Interviewer: The target is peroxisomal coenzyme A diphosphatase NUDT7-like isoform X1, from Hyperolius riggenbachi.

Target sequence: MSVMTTAGAQAEDQQSLRKKLKTLMSRYNVGSRFANIPLQKASILLPVVIKEGRLHTILTVRSMKLSVMPGQVCFPGGRQDPGDQDYVETALRESREEIGLCPNQVEVIGNFVPCISMPPAVYVVTPVVGIVEDTFQPTSNPKEVTDVLCIPLEFFLSRDHCTVVVCMSEQ

Starting minibinder: MSIIELAQELYKELKGLSEEEHKAKFDKMEERQEKAIKDVIKYGKPDPKYSEYNIFYNILFFLATLIKYVQNS

This is the structural model for those sequences.
């Protein structure tokens, strides 16, 4: 006999929402269709955190010391390095560097259609979707990141908040 | 149009769509990006008629999709 508790109910919400996220991604995942394009590549992580049955994401505030887009709000990410095996490795490597996210704290569930990033150079930017453990505690790299924000997704739809510019960390 | 206004218009539009209509809209977004990429490879820049939307629009579309089909379904 098990006793249902608040922790048990939240664990069931986690499992249900994770399954819904994976099912949704199976419809929108583009996989490797764009992986071999002869253009420079970058990736961002779109982190999804499930807290109390609500979806959240994680954003960075760029260091004011950076020459490009200081103080801007961005998703974790950056340019592909020669050692990266693919766009997923790029997203995870940059996330570890910027916010201390270890690969075992995130489950990548797919990626959706890339975009062209323009001047000064043309990049193909792949958004990689990952479910991040709700126990993850960000550790910002102060040379690159001033702050790390965990916000509910409804924030992007609210009339009441200030204009928040979501940008690529790779510019 | 501000990013906030764009996000609000996107979510309002998405709420009224069937799953089939929503998928069709995502497929068109993918098709537009594939064309833009091909144009960069061939001409060094995207065709202006297909470059209007950027990474912000695609991310907002995806976030609105998560809210509708995962959180509020």

Designer: Every structure and outcome here is a computed prediction, not a measurement.

Interviewer: Evaluate the effect of M29P with L60K on the binder's affinity.

Designer: Predicted affinity decreases, so the start remains the baseline. Pro29 meets target Val113 more closely, but Lys60 loses leucine's light contact with target Phe156, and the pose shifts. Proline may disturb the second helix, or lysine may suit that nonpolar patch poorly.

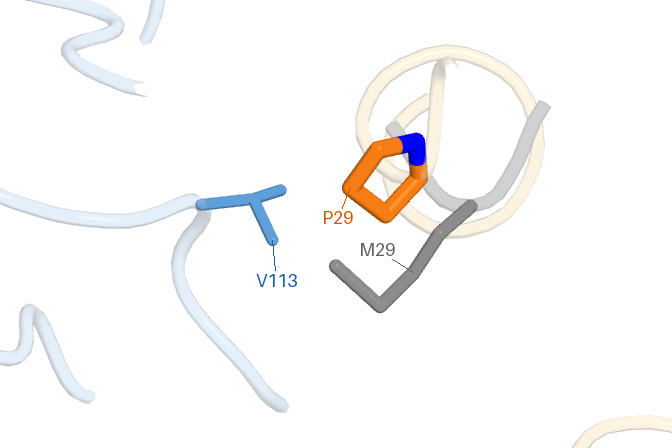
M29P beside target Val113, with the old side chain gray, the new one orange and target residues blue. These views use one predicted model apiece and draw its polar contacts as dashes; the description keeps to bonds found in a majority of the models.

Interviewer: Does E30V do anything to binding at all?

Designer: Yes, it strengthens predicted binding and becomes the baseline. Glu30, in the second helix, forms a salt bridge with target Arg33; valine instead rests against Arg33 and Phe34. Nonpolar contact seems worth more here than the charge pair.

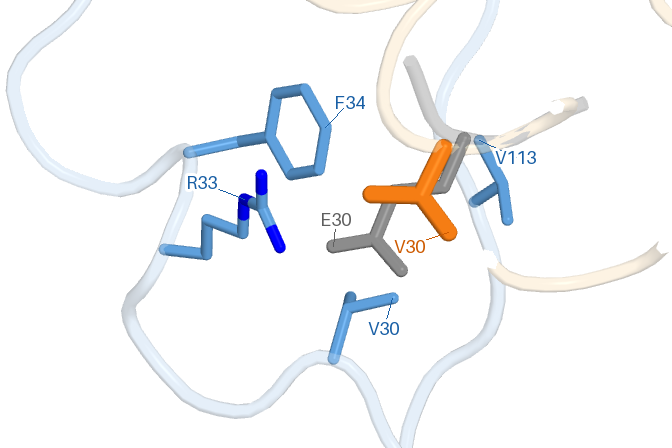
E30V with target Arg33, Phe34 and Val113.

Interviewer: Does binding survive F62L intact?

Designer: Yes, intact in the model, and the baseline stays. In the third helix, leucine keeps target Leu46 and Phe112 but lets go of Met25 and Val129. The ring appears dispensable.

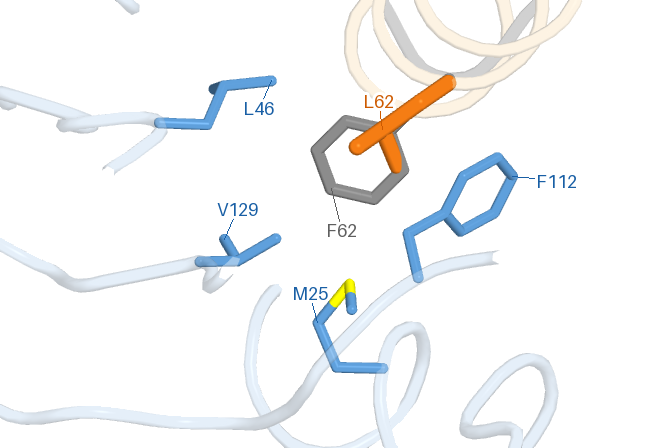
F62L with target Met25, Leu46, Phe112 and Val129.

Interviewer: Evaluate I4Q together with A64L.

Designer: Predicted affinity increases, and both enter the baseline. Where Ile4 in the first helix only grazes the target, glutamine hydrogen-bonds to the backbone of Phe155, Ser158 and Cys162. Leu64 reaches target Leu157, which alanine does not. Either could explain the gain.

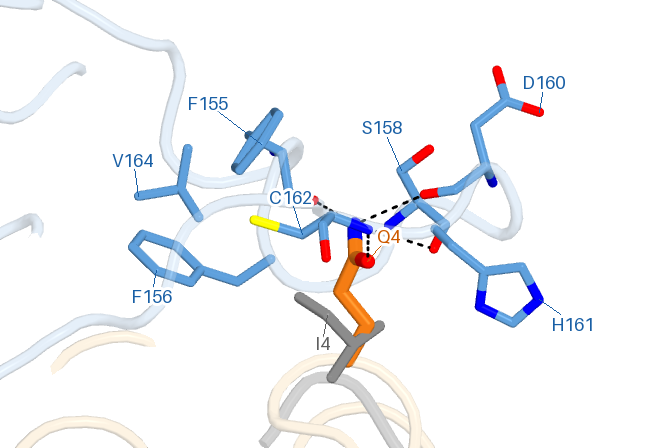
I4Q with target Phe155, Phe156, Ser158 and Cys162.

Interviewer: Do E19D, M29F, F56Y and I59V do anything?

Designer: Not really, they're computed to be neutral together. Asp19 gains a backbone hydrogen bond with target Arg27, Phe29 loses Phe112, and Tyr56 trades Cys167 for Val165. Val59 retains target Leu46 and Phe75, so a smaller nonpolar residue seems tolerable there.

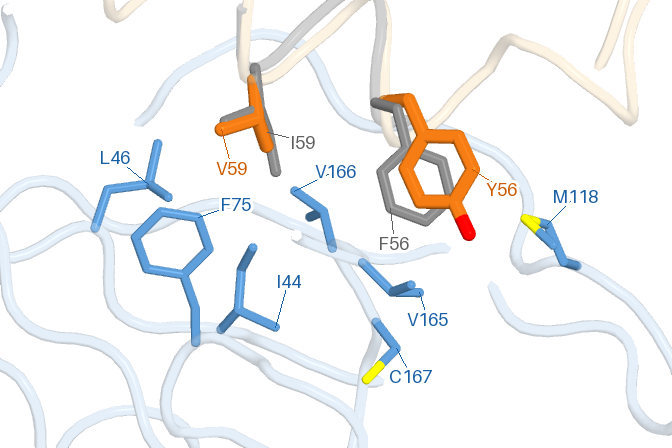
I59V and F56Y with target Leu46, Phe75, Val165 and Val166.

Interviewer: Does binding survive F62L with L66M?

Designer: Yes, with no predicted change. Leu62 retains only target Phe112, while the longer Met66 adds Val48 to leucine's partners, Leu21 and Leu153.

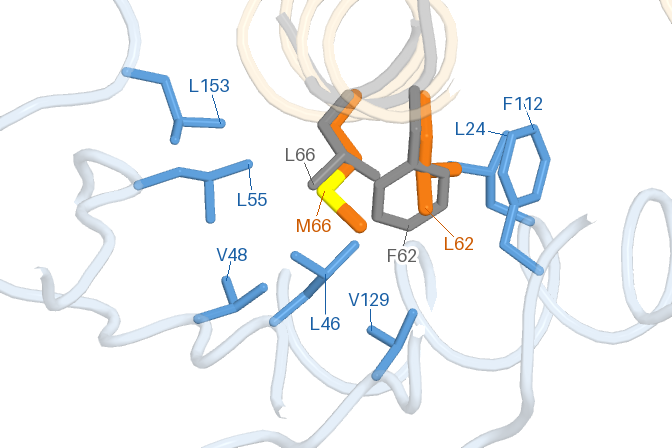
L66M and F62L with target Val48, Phe112 and Leu153.

Interviewer: Evaluate the effect of I67L.

Designer: No discernible effect on predicted affinity. This third-helix side chain keeps target Leu157 and exchanges Leu153 for Glu154, plausibly an even trade between isomers.

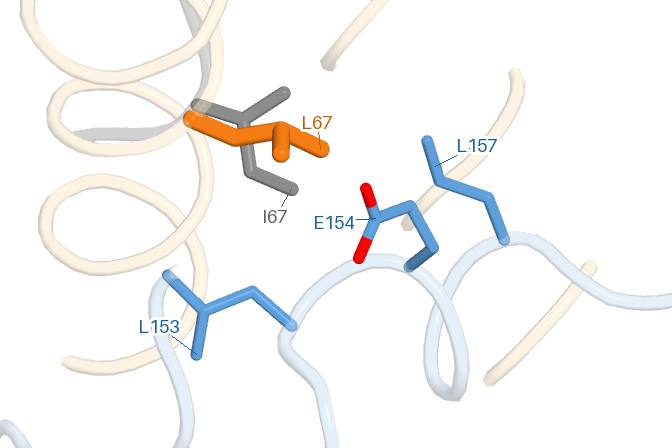
I67L with target Leu153, Glu154 and Leu157.

Interviewer: Does I67L paired with M29I do anything?

Designer: Not really, the prediction is neutral. Ile29 only brushes target Val113, whereas methionine lies against it and Phe112. Leu67 gives up target Leu153 and Leu157 for Glu154. The contacts don't explain why these losses cost so little.

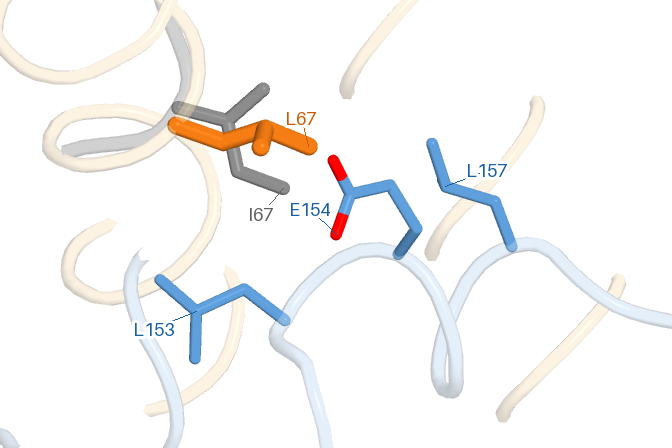
I67L with target Leu153, Glu154 and Leu157.

Interviewer: Does binding survive S2T, I3V, I55V and F56K intact?

Designer: Yes, and it is predicted to improve, so all four join the baseline. Thr2 and Val3 make faint new contacts around target Thr163 and Val164. Val55 keeps target Cys115 and Met168 but drops Val125, and Lys56 largely gives up phenylalanine's hold on Val166 and Cys167. Elsewhere, binder Ile37 and Val40 gain target Val124 and Val122. The binder may settle better overall, but no single replacement can take credit.

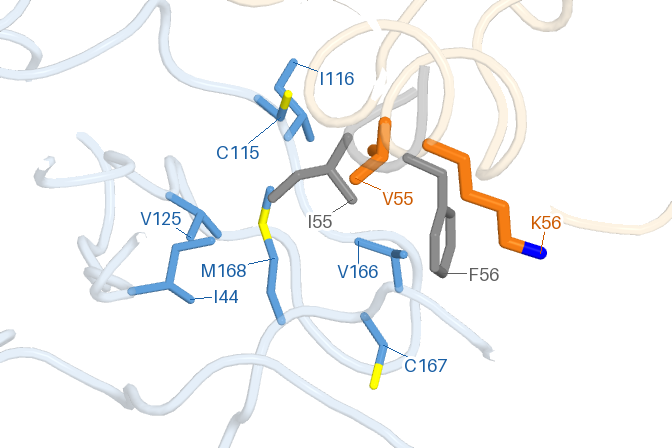
I55V and F56K with target Cys115, Val125, Val166 and Met168.

Interviewer: Evaluate Q33T with S51T.

Designer: Modelled affinity holds level, and the baseline stands. In the second helix, Thr33 adds target Phe34 and Pro114 to glutamine's Val113 contact, while Thr51, in a loop, newly skims Met118. Losses elsewhere, around target Arg27, may offset this.

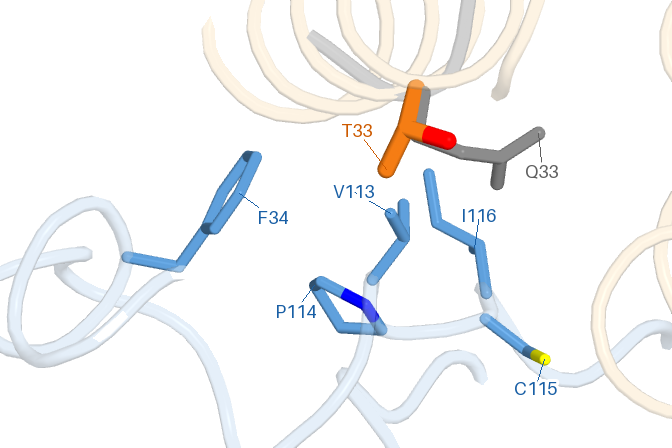
Q33T with target Phe34, Val113 and Pro114.

Interviewer: Does Q33T with L66M do anything?

Designer: Not really, by prediction. Thr33 adds target Pro114, and Met66 adds Leu24 and Val48. Touching more residues need not mean fitting better.

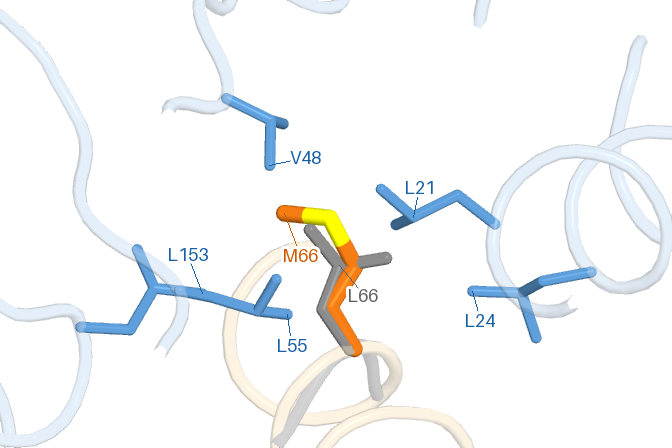
L66M with target Leu21, Leu24, Val48 and Leu153.

Interviewer: Does binding survive Q8K, F26H, A36L and E52L?

Designer: No, it weakens in the model, so none is kept. Lys8 loses glutamine's hydrogen bond to the backbone of target Leu157, and the more polar His26 keeps Tyr28 but loses Phe112. Those losses probably outweigh Leu36's closer fit against target Ile116. Position 52 stays clear of the target.

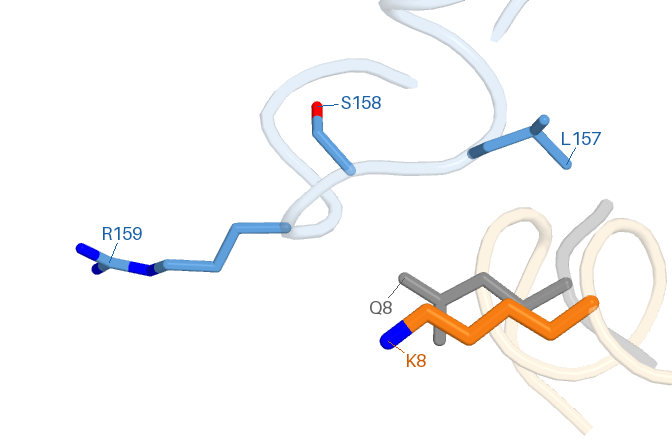
Q8K with target Leu157, Ser158 and Arg159.

Interviewer: Evaluate the effect of V3I and Q4I.

Designer: Predicted affinity decreases, and the baseline stays. Ile3 settles against target Val164. Gln4, only loosely touching the Phe155 to Thr163 stretch in this baseline, gives way to an isoleucine against Arg159 and His161. A polar residue may suit that loop better, though neither replacement is isolated.

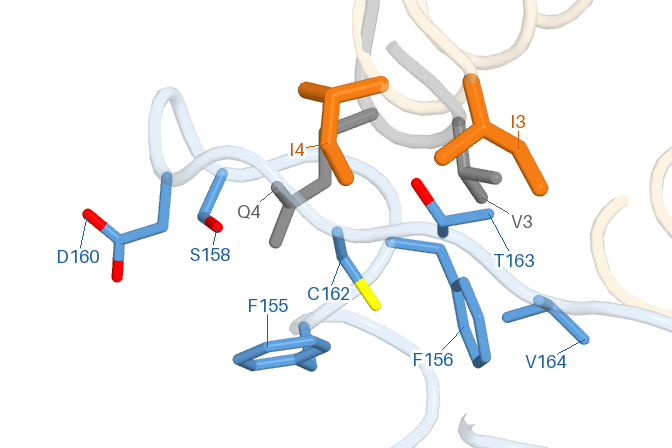
Q4I and V3I with target Phe155, Ser158, Cys162 and Val164.

Interviewer: Do F62L and L66M do anything on this baseline?

Designer: Not really, they're again predicted to be neutral. Leu62 loses target Met25, Leu46 and Val129, and Met66 gains Val48. This hydrophobic surface seems to accept either arrangement.

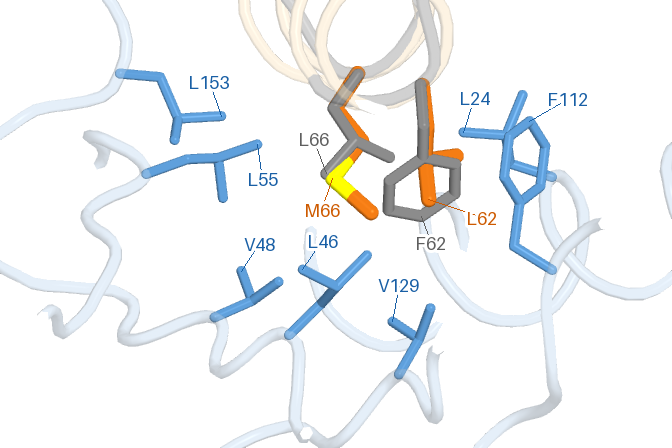
L66M and F62L with target Leu46, Val48, Phe112 and Val129.

Interviewer: Does binding survive G16K with Q33T?

Designer: Yes, computed binding is intact but no better. Position 16, in the first helix, makes no lasting contact as glycine or lysine. Thr33 again adds target Phe34 and Pro114, while binder Asn58 loses Cys115.

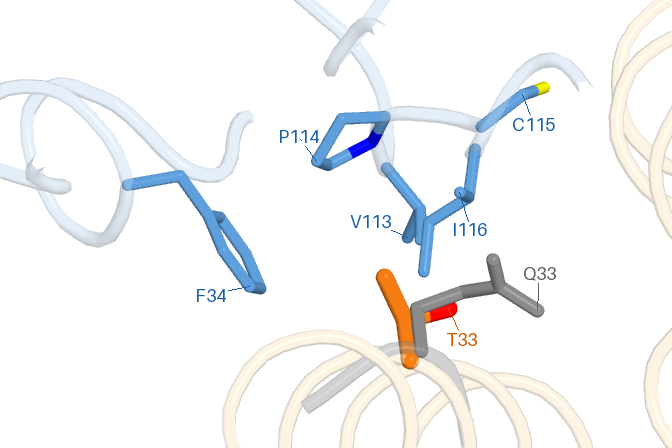
Q33T with target Phe34, Val113 and Pro114.

Interviewer: Evaluate L66M alone.

Designer: No discernible effect is predicted. Methionine keeps target Leu21 and Leu153 and extends to Leu24 and Val48, suggesting that leucine already fills the site adequately.

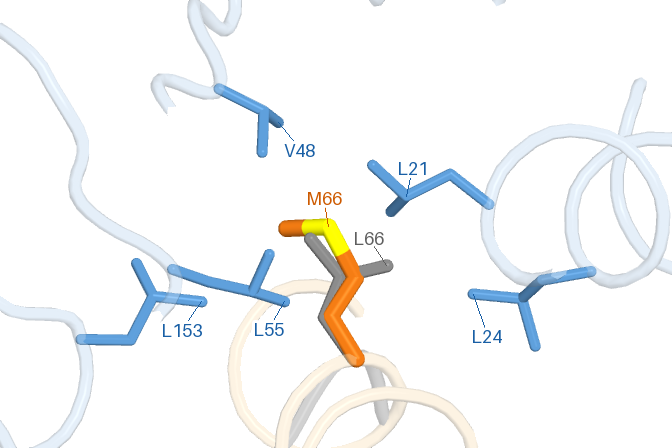
L66M with target Leu21, Leu24, Val48 and Leu153.

Interviewer: Does I67L do anything on this baseline?

Designer: Not really, it's neutral in the model. Leucine adds target Glu154 and Leu157 to isoleucine's Leu153 contact, yet the two seem interchangeable.

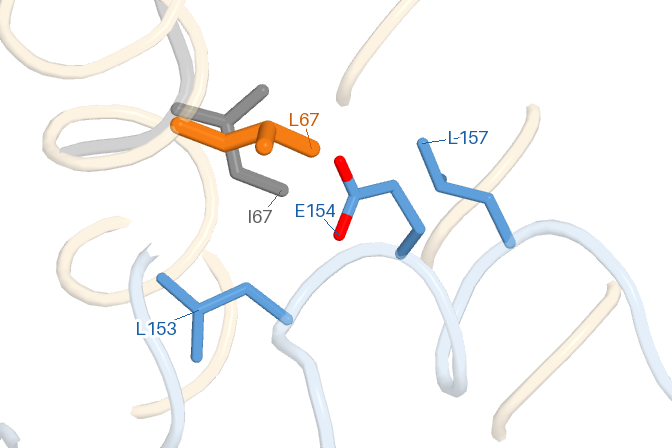
I67L with target Leu153, Glu154 and Leu157.

Interviewer: Does binding survive E19A, F26M, L66Y and I67F?

Designer: No, predicted binding weakens. Ala19 loses the backbone hydrogen bond with target Arg27, while Met26 keeps Tyr28 and Phe112. Tyr66 gives up target Leu153, reaches Leu24 and Val48, and hydrogen-bonds to Leu21's backbone; Phe67 adds Glu154 and Leu157. Adjacent rings may crowd this surface, but the cause isn't isolated.

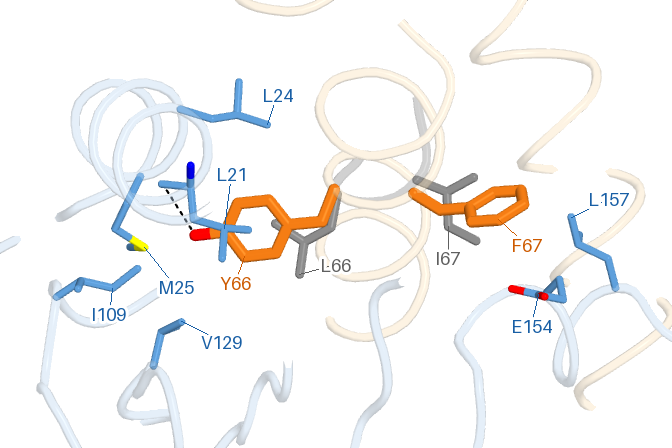
L66Y and I67F with target Leu21, Leu24, Glu154 and Leu157.

Interviewer: Which candidate is best overall?

Designer: The baseline carrying S2T, I3V, I4Q, E30V, I55V, F56K and A64L. Its predicted binding is far better than the start's, and its interface is modelled with confidence.

Final sequence: MTVQELAQELYKELKGLSEEEHKAKFDKMVERQEKAIKDVIKYGKPDPKYSEYNVKYNILFFLLTLIKYVQNS

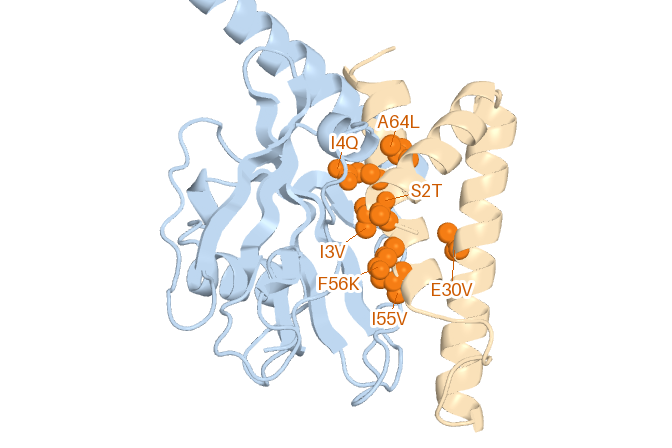
The final complex, with the target pale blue, the binder pale orange and side chains that differ from the start as orange spheres.

Interviewer: What does this target want from a binder?

Designer: The predictions favor a broad nonpolar face. In the binder's third helix, medium-sized hydrophobic residues at 59, 66 and 67, with phenylalanine or leucine at 62, cover target Leu21, Leu46, Phe75, Phe112 and Leu153. Leucines at 60, 63 and 64 cover target Phe156 and Leu157. In the second helix, Phe26 meets target Tyr28 and Phe112, and Ile37 and Val40 meet Ile116. Valine over glutamate at 30, beside target Phe34, is the only gain traced to a single replacement.

Around that face, the predictions favor polar partners: binder Gln4 near the target loop around Ser158, Gln8 for the Leu157 backbone, Glu34 for Arg33 and Gln71 for Glu154. They lean against proline at 29, lysine at 8 or 60, histidine at 26, isoleucines at both 3 and 4, and aromatic rings at both 66 and 67, although each of those warnings comes from a candidate with several replacements.